The target is an EthD domain-containing protein from the fungal order Polyporales. Its site combines a helical stretch with the loop that follows it, and the binder is a 67-residue miniprotein with three helices.

Target sequence: MSDGSSPKPTLRTDRVRLVVLMAPKPGLSFEEFDRYWLNVHAEVFSSIAIAKRNLLKYEQFHLDRNYEDLIAAQTLAKSKSPFRGIAIFEATSLDKIFEIWKDEEYLRVVVPDEHKFFDHENAQMLAGPFATIIDKPN

Starting binder: MEAFLNPWLQSLVEYVRRLGDGAADAYAELYQEWQEADDEEKAELEEEMDEAFDEMHEAIEESNRRQ

Computed backbone of the complex, before any changes:
Amino acid sequence: MSDGSSPKPTLRTDRVRLVVLMAPKPGLSFEEFDRYWLNVHAEVFSSIAIAKRNLLKYEQFHLDRNYEDLIAAQTLAKSKSPFRGIAIFEATSLDKIFEIWKDEEYLRVVVPDEHKFFDHENAQMLAGPFATIIDKPN
Amino acid sequence: MEAFLNPWLQSLVEYVRRLGDGAADAYAELYQEWQEADDEEKAELEEEMDEAFDEMHEAIEESNRRQ
């Protein structure tokens, strides 16, 4: 340490995360959305060359029905979120993620599969750097 | 002018246009009208846009079946 104190946390400059807040396609139940996303779509998306090439990490955050009531009791929010999942992408730059959405294989293979379960009209995206403040190995 | 579409939609429209399907042009024209529309007109346009959006996806699926 240059001054003998603990290092200050910093935002990583070598990684970006983009998250997609996802809603089910109209007419699809949460359970149908949740199962299709993990059991079918995950393989479809991860199978294309550009996803394997450009992404350092792809994670799916799935809501837990048992936690919904517990979490609702802990917030002042007056309405429930319309989102039922969060797709989490990590790459060395935001451009690496945007390249995926312009890719021919993505458009041909993945987009029709997204349309089967995912409501693009109500999706939202957030992107930014991150810092790990607590990181325990187990 | 597709310059007003977000990049994801622009890529989709351009891809479907290369497949030769009219749904791409229909969606792009509806989107331009939607940008200029008041709230009542937006609601009606959005129904037509949803249909064109579905048709674009069907064009991709049809193209894949013919491969």

All structures and binding effects here are computed predictions, not laboratory measurements.

At the start, the binder's first helix sets W8, S11 and Y15 against the target, while its third contributes F53, D54, H57, I60, E61 and N64. Every swap is made in the binder, and each mutant is compared with the reference, the best design so far.

After S11A, does the binder attach to the target better than before? No, it is predicted to attach less well. S11 rests against target L107, whereas alanine meets target K102 and binder L12 takes up L107. Losing the hydroxyl may matter, but these contacts offer no clear cause.

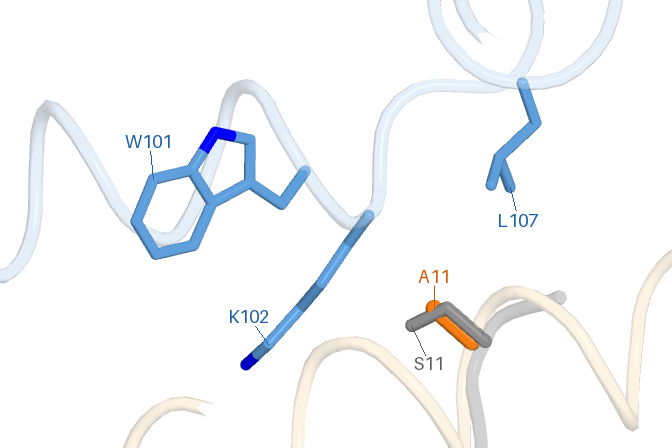
S11A beside target W101, K102 and L107, with the old side chain gray, the new one orange and target residues blue. Only one of the repeated predictions is pictured each time, with dashes for its possible hydrogen bonds; only those that persist from model to model count as bonds in the text.

What do Y15V and D54Y together do to complex formation? It is predicted to be strongly disfavoured. In the reference, Y15 lies across target E104, L107 and R108, and D54 hydrogen-bonds to target H115. The mutant has no reliable placement. Valine may be too short or the new tyrosine too bulky, and the effects cannot be separated.

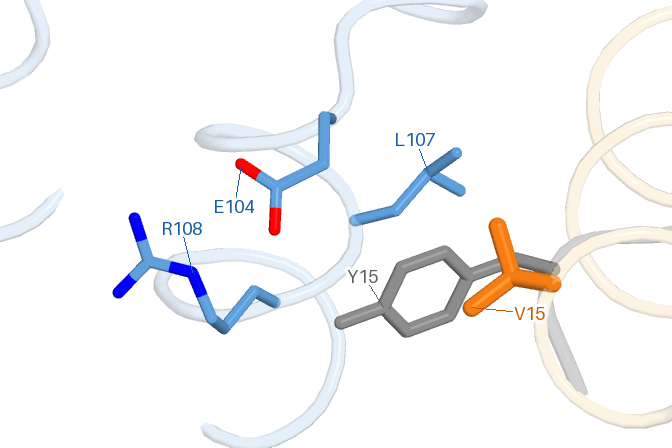
Y15V with target E104, L107 and R108.

True or false: the mutant with Y15Q and H57V is predicted to bind less tightly than the reference. True, and by a wide margin. The swaps remove the Y15 ring from the target helix and the H57 ring from target V111 and H115. No convincing complex emerges, perhaps because glutamine and valine cannot replace those flat surfaces.

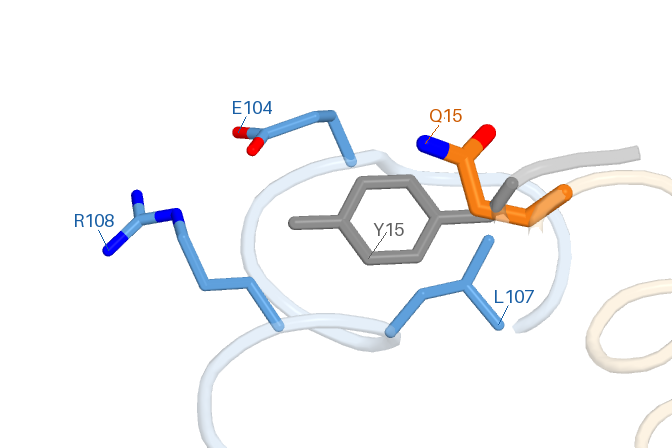
Y15Q with target E104, L107 and R108.

Would L12F with D54A make the binder better? Probably not; it looks far worse, and its position becomes uncertain. L12, in the first helix, only grazes target L107 and V111. Phenylalanine might crowd that spot, while alanine cannot keep the hydrogen bond from D54 to target H115.

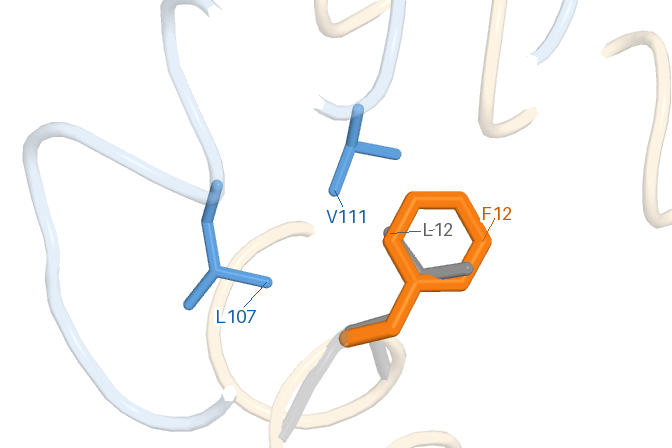
L12F with target L107 and V111.

Which way does affinity move with S11T and D54Q? Sharply downward, in the prediction. Threonine adds a branch beside target L107, and glutamine makes the partner of target H115 longer and neutral. Both seem mild, and without a trustworthy bound structure the size of the loss is unexplained.

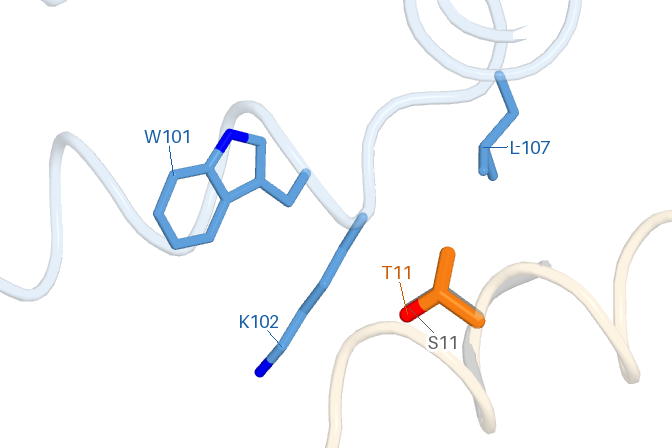
S11T with target W101, K102 and L107.

With D54E and E61M, would the binder hold on more firmly? No, it is expected to hold less firmly. The longer E54 gives up the hydrogen bond and only brushes target H115, while position 61 moves from target P112 to R108. Binder W8 gains target F118, I60 gains target L107, and N64 hydrogen-bonds to target E104. These additions apparently fail to repay what is lost.

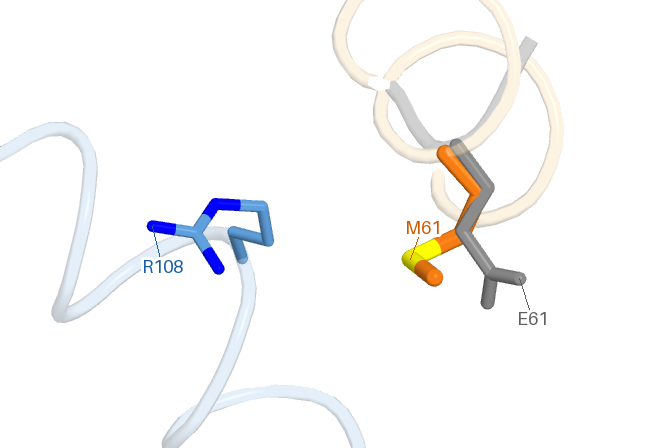
E61M with target R108.

Do W8Y and S11L help the binder attach? No, modelled attachment is much poorer, with no dependable arrangement. W8 nestles among target W101, V111 and H120 and hydrogen-bonds to target Y106. Tyrosine alters both the ring and its donor group, while leucine adds bulk near target L107. Either could unseat the first helix.

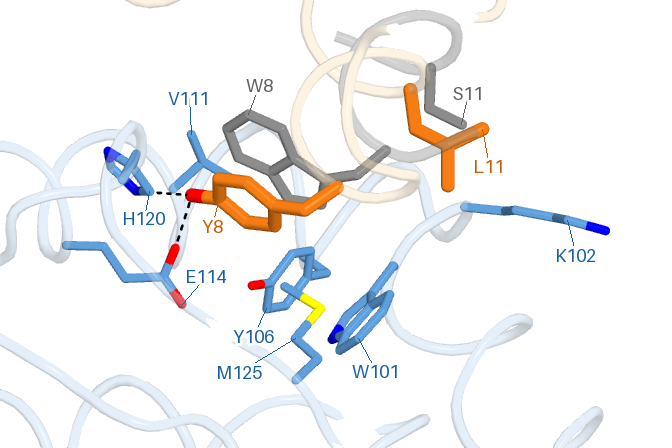
W8Y and S11L with target W101, K102, Y106, V111 and H120.

How does Y31K affect complex formation? It is predicted to be favoured, and this mutant becomes the reference. Position 31, in the second helix, has no steady target contact before or after. Elsewhere, binder P7 gains target F98 and F53 gains target E121, while Y15 leaves target E104 and I60 leaves target R108. The benefit seems indirect; a positive charge may ease this acidic binder's approach to target E121.

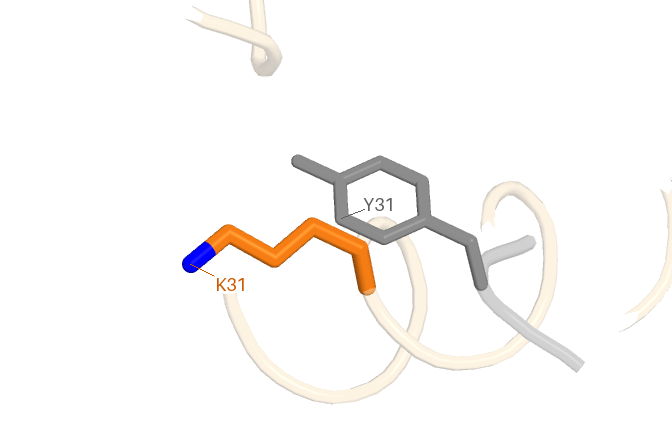
Y31K, with no target residue close enough to be drawn.

True or false: adding Y27M and F53Y loosens predicted binding. True, greatly, leaving no clear binding position. Y27, in the second helix, only skims target E121, but F53 presses against target H115, H120 and E121. An extra hydroxyl may fit poorly there, although the methionine could also be responsible.

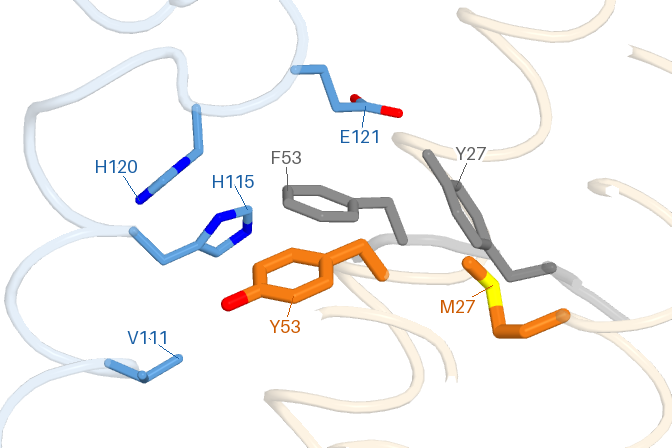
F53Y and Y27M with target V111, H115, H120 and E121.

Would D50P with E61N improve the binder? Probably not; it looks far worse and cannot be placed reliably. D50 sits near the like charge of target E121, and E61 now hardly reaches target P112. Removing the repulsion sounds useful, but proline lacks a backbone hydrogen-bond donor and may disrupt the third helix.

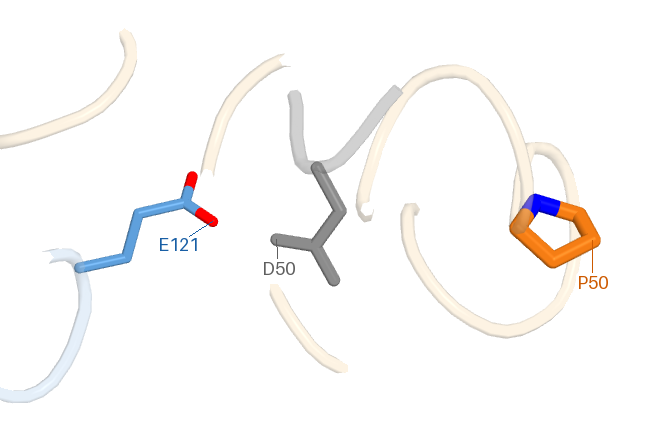
D50P with target E121.

Where does affinity go with S11M and M49H? Steeply downward, as computed. In this reference, S11 hydrogen-bonds to the backbone of target W101 and touches K102, while M49, in the third helix, grazes target E121. No settled complex appears. Methionine cannot reproduce the serine's bond, a plausible cause, though the histidine's share is unknown.

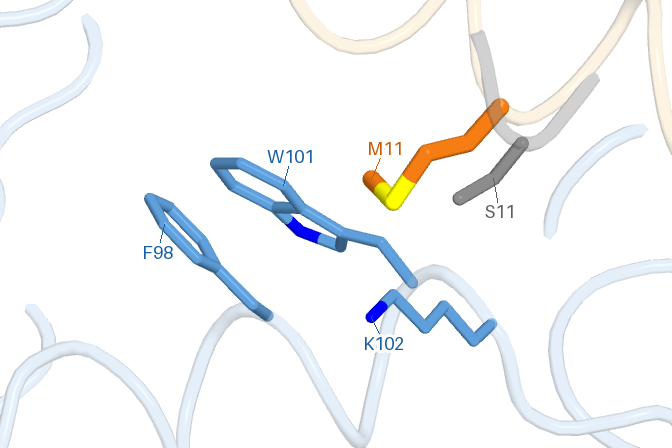
S11M with target F98, W101 and K102.

With W8Y alone, would the binder grip more firmly? No, the predicted grip is weaker. Tyrosine stays against target W101, Y106 and H120, but loses V111 and hydrogen-bonds to target E114 instead of Y106. This pocket seems to prefer tryptophan's broader ring and the placement of its NH group.

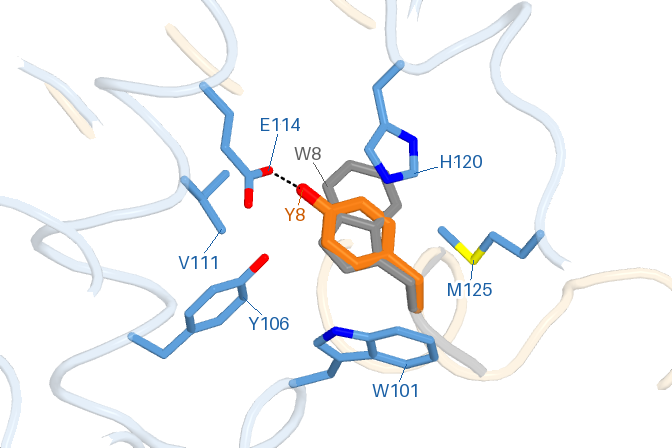
W8Y with target W101, Y106, V111, E114 and H120.

Does the binder attach better after W8M? No, it is predicted to attach less well. Methionine keeps target W101 and reaches M125, but gives up Y106, V111 and H120, along with the hydrogen bond. Binder N6 and P7 settle against target M125, and L9 against target H120, apparently without making up for the missing ring.

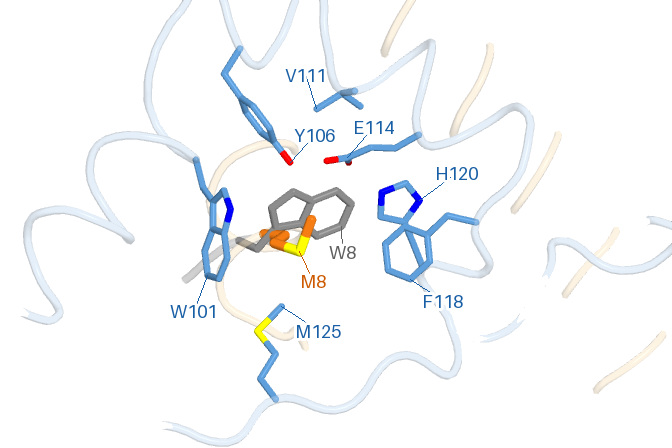
W8M with target W101, Y106, V111, H120 and M125.

What happens to complex formation with Y15R and D50L? It is predicted to be heavily disfavoured, with no credible bound arrangement. Leucine removes the like charge near target E121, but arginine replaces the ring lying on target L107. It also brings a positive charge near target R108, which may outweigh any relief.

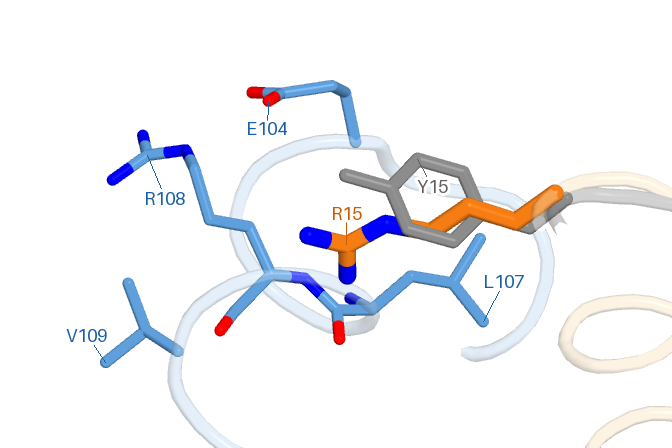
Y15R with target E104, L107, R108 and V109.

True or false: with S11Q and F53H, modelled binding is less tight than the reference's. True, far less, and the binder's position is unresolved. Glutamine may be too long for the serine's bond to target W101, and histidine is smaller and more polar than the phenylalanine against target H115, H120 and E121.

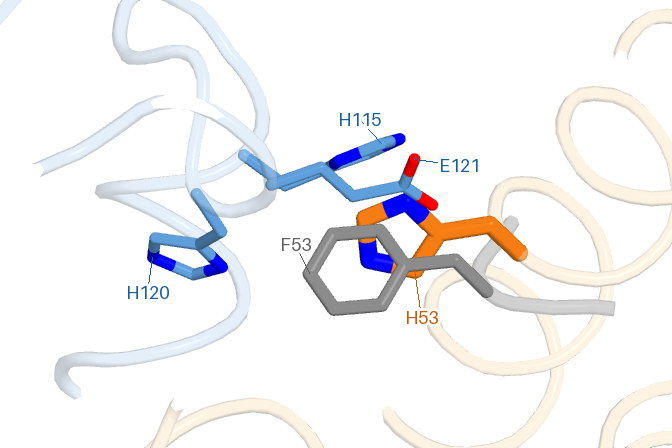
F53H with target H115, H120 and E121.

Would W8R make a better binder? Probably not; it looks far worse, with no reliable fit. This lone swap puts a flexible, charged chain where tryptophan meets target W101, Y106, V111 and H120. That largely nonpolar pocket likely tolerates charge even less than it tolerates tyrosine or methionine.

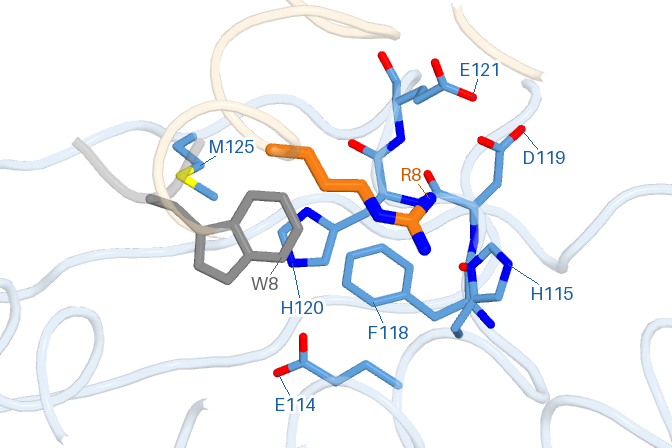
W8R with target E114, F118, H120 and M125.

In which direction do L9D and Q10R move affinity? Upward, by prediction, so both join Y31K in the reference. Neither first-helix position has a steady target contact beforehand; afterwards R10 still has none, and D9 lies near the like charge of target E121. The binder shifts, however: N6 meets target H120 and hydrogen-bonds to E121, P7 trades target F98 and W101 for M125, and W8 leaves target W101. The new seating may explain the gain, but neither swap can be credited alone.

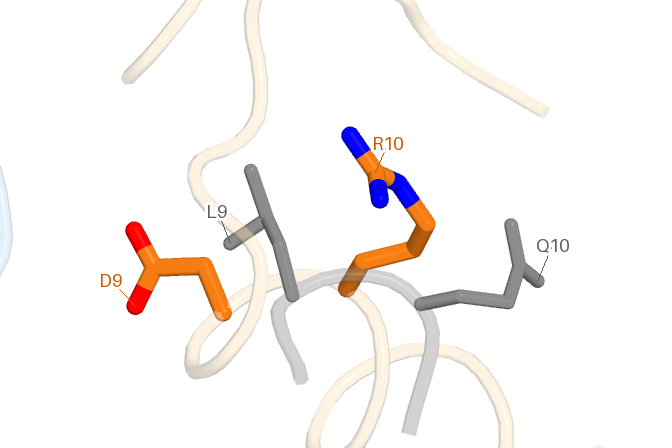
L9D and Q10R, with no target residue close enough to be drawn.

If this reference carried S11A, would it hold on more firmly? No, about as firmly in the prediction, so serine stays. Alanine loses the hydrogen bond to the backbone of target W101 and only brushes W101 and L107. The same swap hurts the starting design, suggesting that its cost depends on how the binder sits.

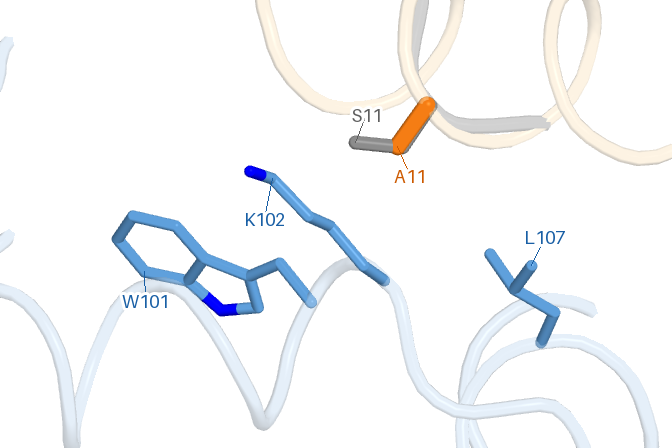
S11A with target W101, K102 and L107.

After Y27Q and F53Y, is attachment better? No, it is predicted to be much worse, with no well-defined complex. Y27 now lacks a steady target contact, while F53 lies on target V111, P112 and H115. Both mutants containing F53Y fare badly, suggesting an unwelcome hydroxyl, but both also replace Y27, which might support the binder's fold.

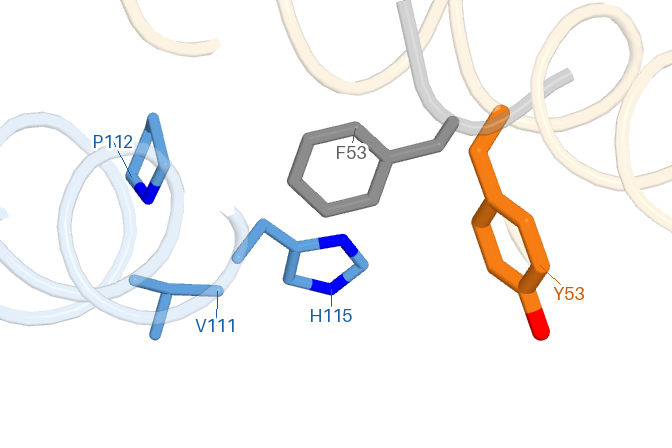
F53Y with target V111, P112 and H115.

The best design overall carries L9D, Q10R and Y31K. It is predicted to bind far better than the start, with a confidently modelled interface.

Final binder: MEAFLNPWDRSLVEYVRRLGDGAADAYAELKQEWQEADDEEKAELEEEMDEAFDEMHEAIEESNRRQ

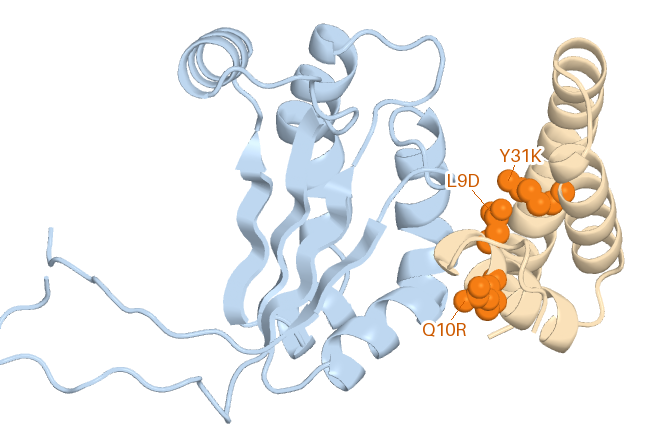
The final complex, with the target pale blue, the binder pale orange and the side chains changed by L9D, Q10R and Y31K as orange spheres.

The predictions most clearly favour tryptophan at binder position 8. It ends up hydrogen-bonded to target Y106 and surrounded by target V20, F118, H120, A123 and M125. They also favour keeping aromatic Y15 on target E104 and L107, nonpolar F53 on target V111, P112 and H115, and H57 hydrogen-bonded to the backbone of target R108, though this evidence comes from paired swaps. Binder I60, E61 and N64 complete the cover over R108. Position 11 seems to need a small side chain, with serine the safer choice.

Around target E121, the favoured design offers a salt bridge from K31, hydrogen bonds from N6 and Q35, and the ring of W34. All the retained swaps are at positions initially without steady target contact, so the margins of the interface deserve exploring. The predictions argue against a smaller or charged residue at 8 and, more tentatively, against bulk at 11, proline in the third helix, and replacing D54 or the rings at 15, 53 and 57.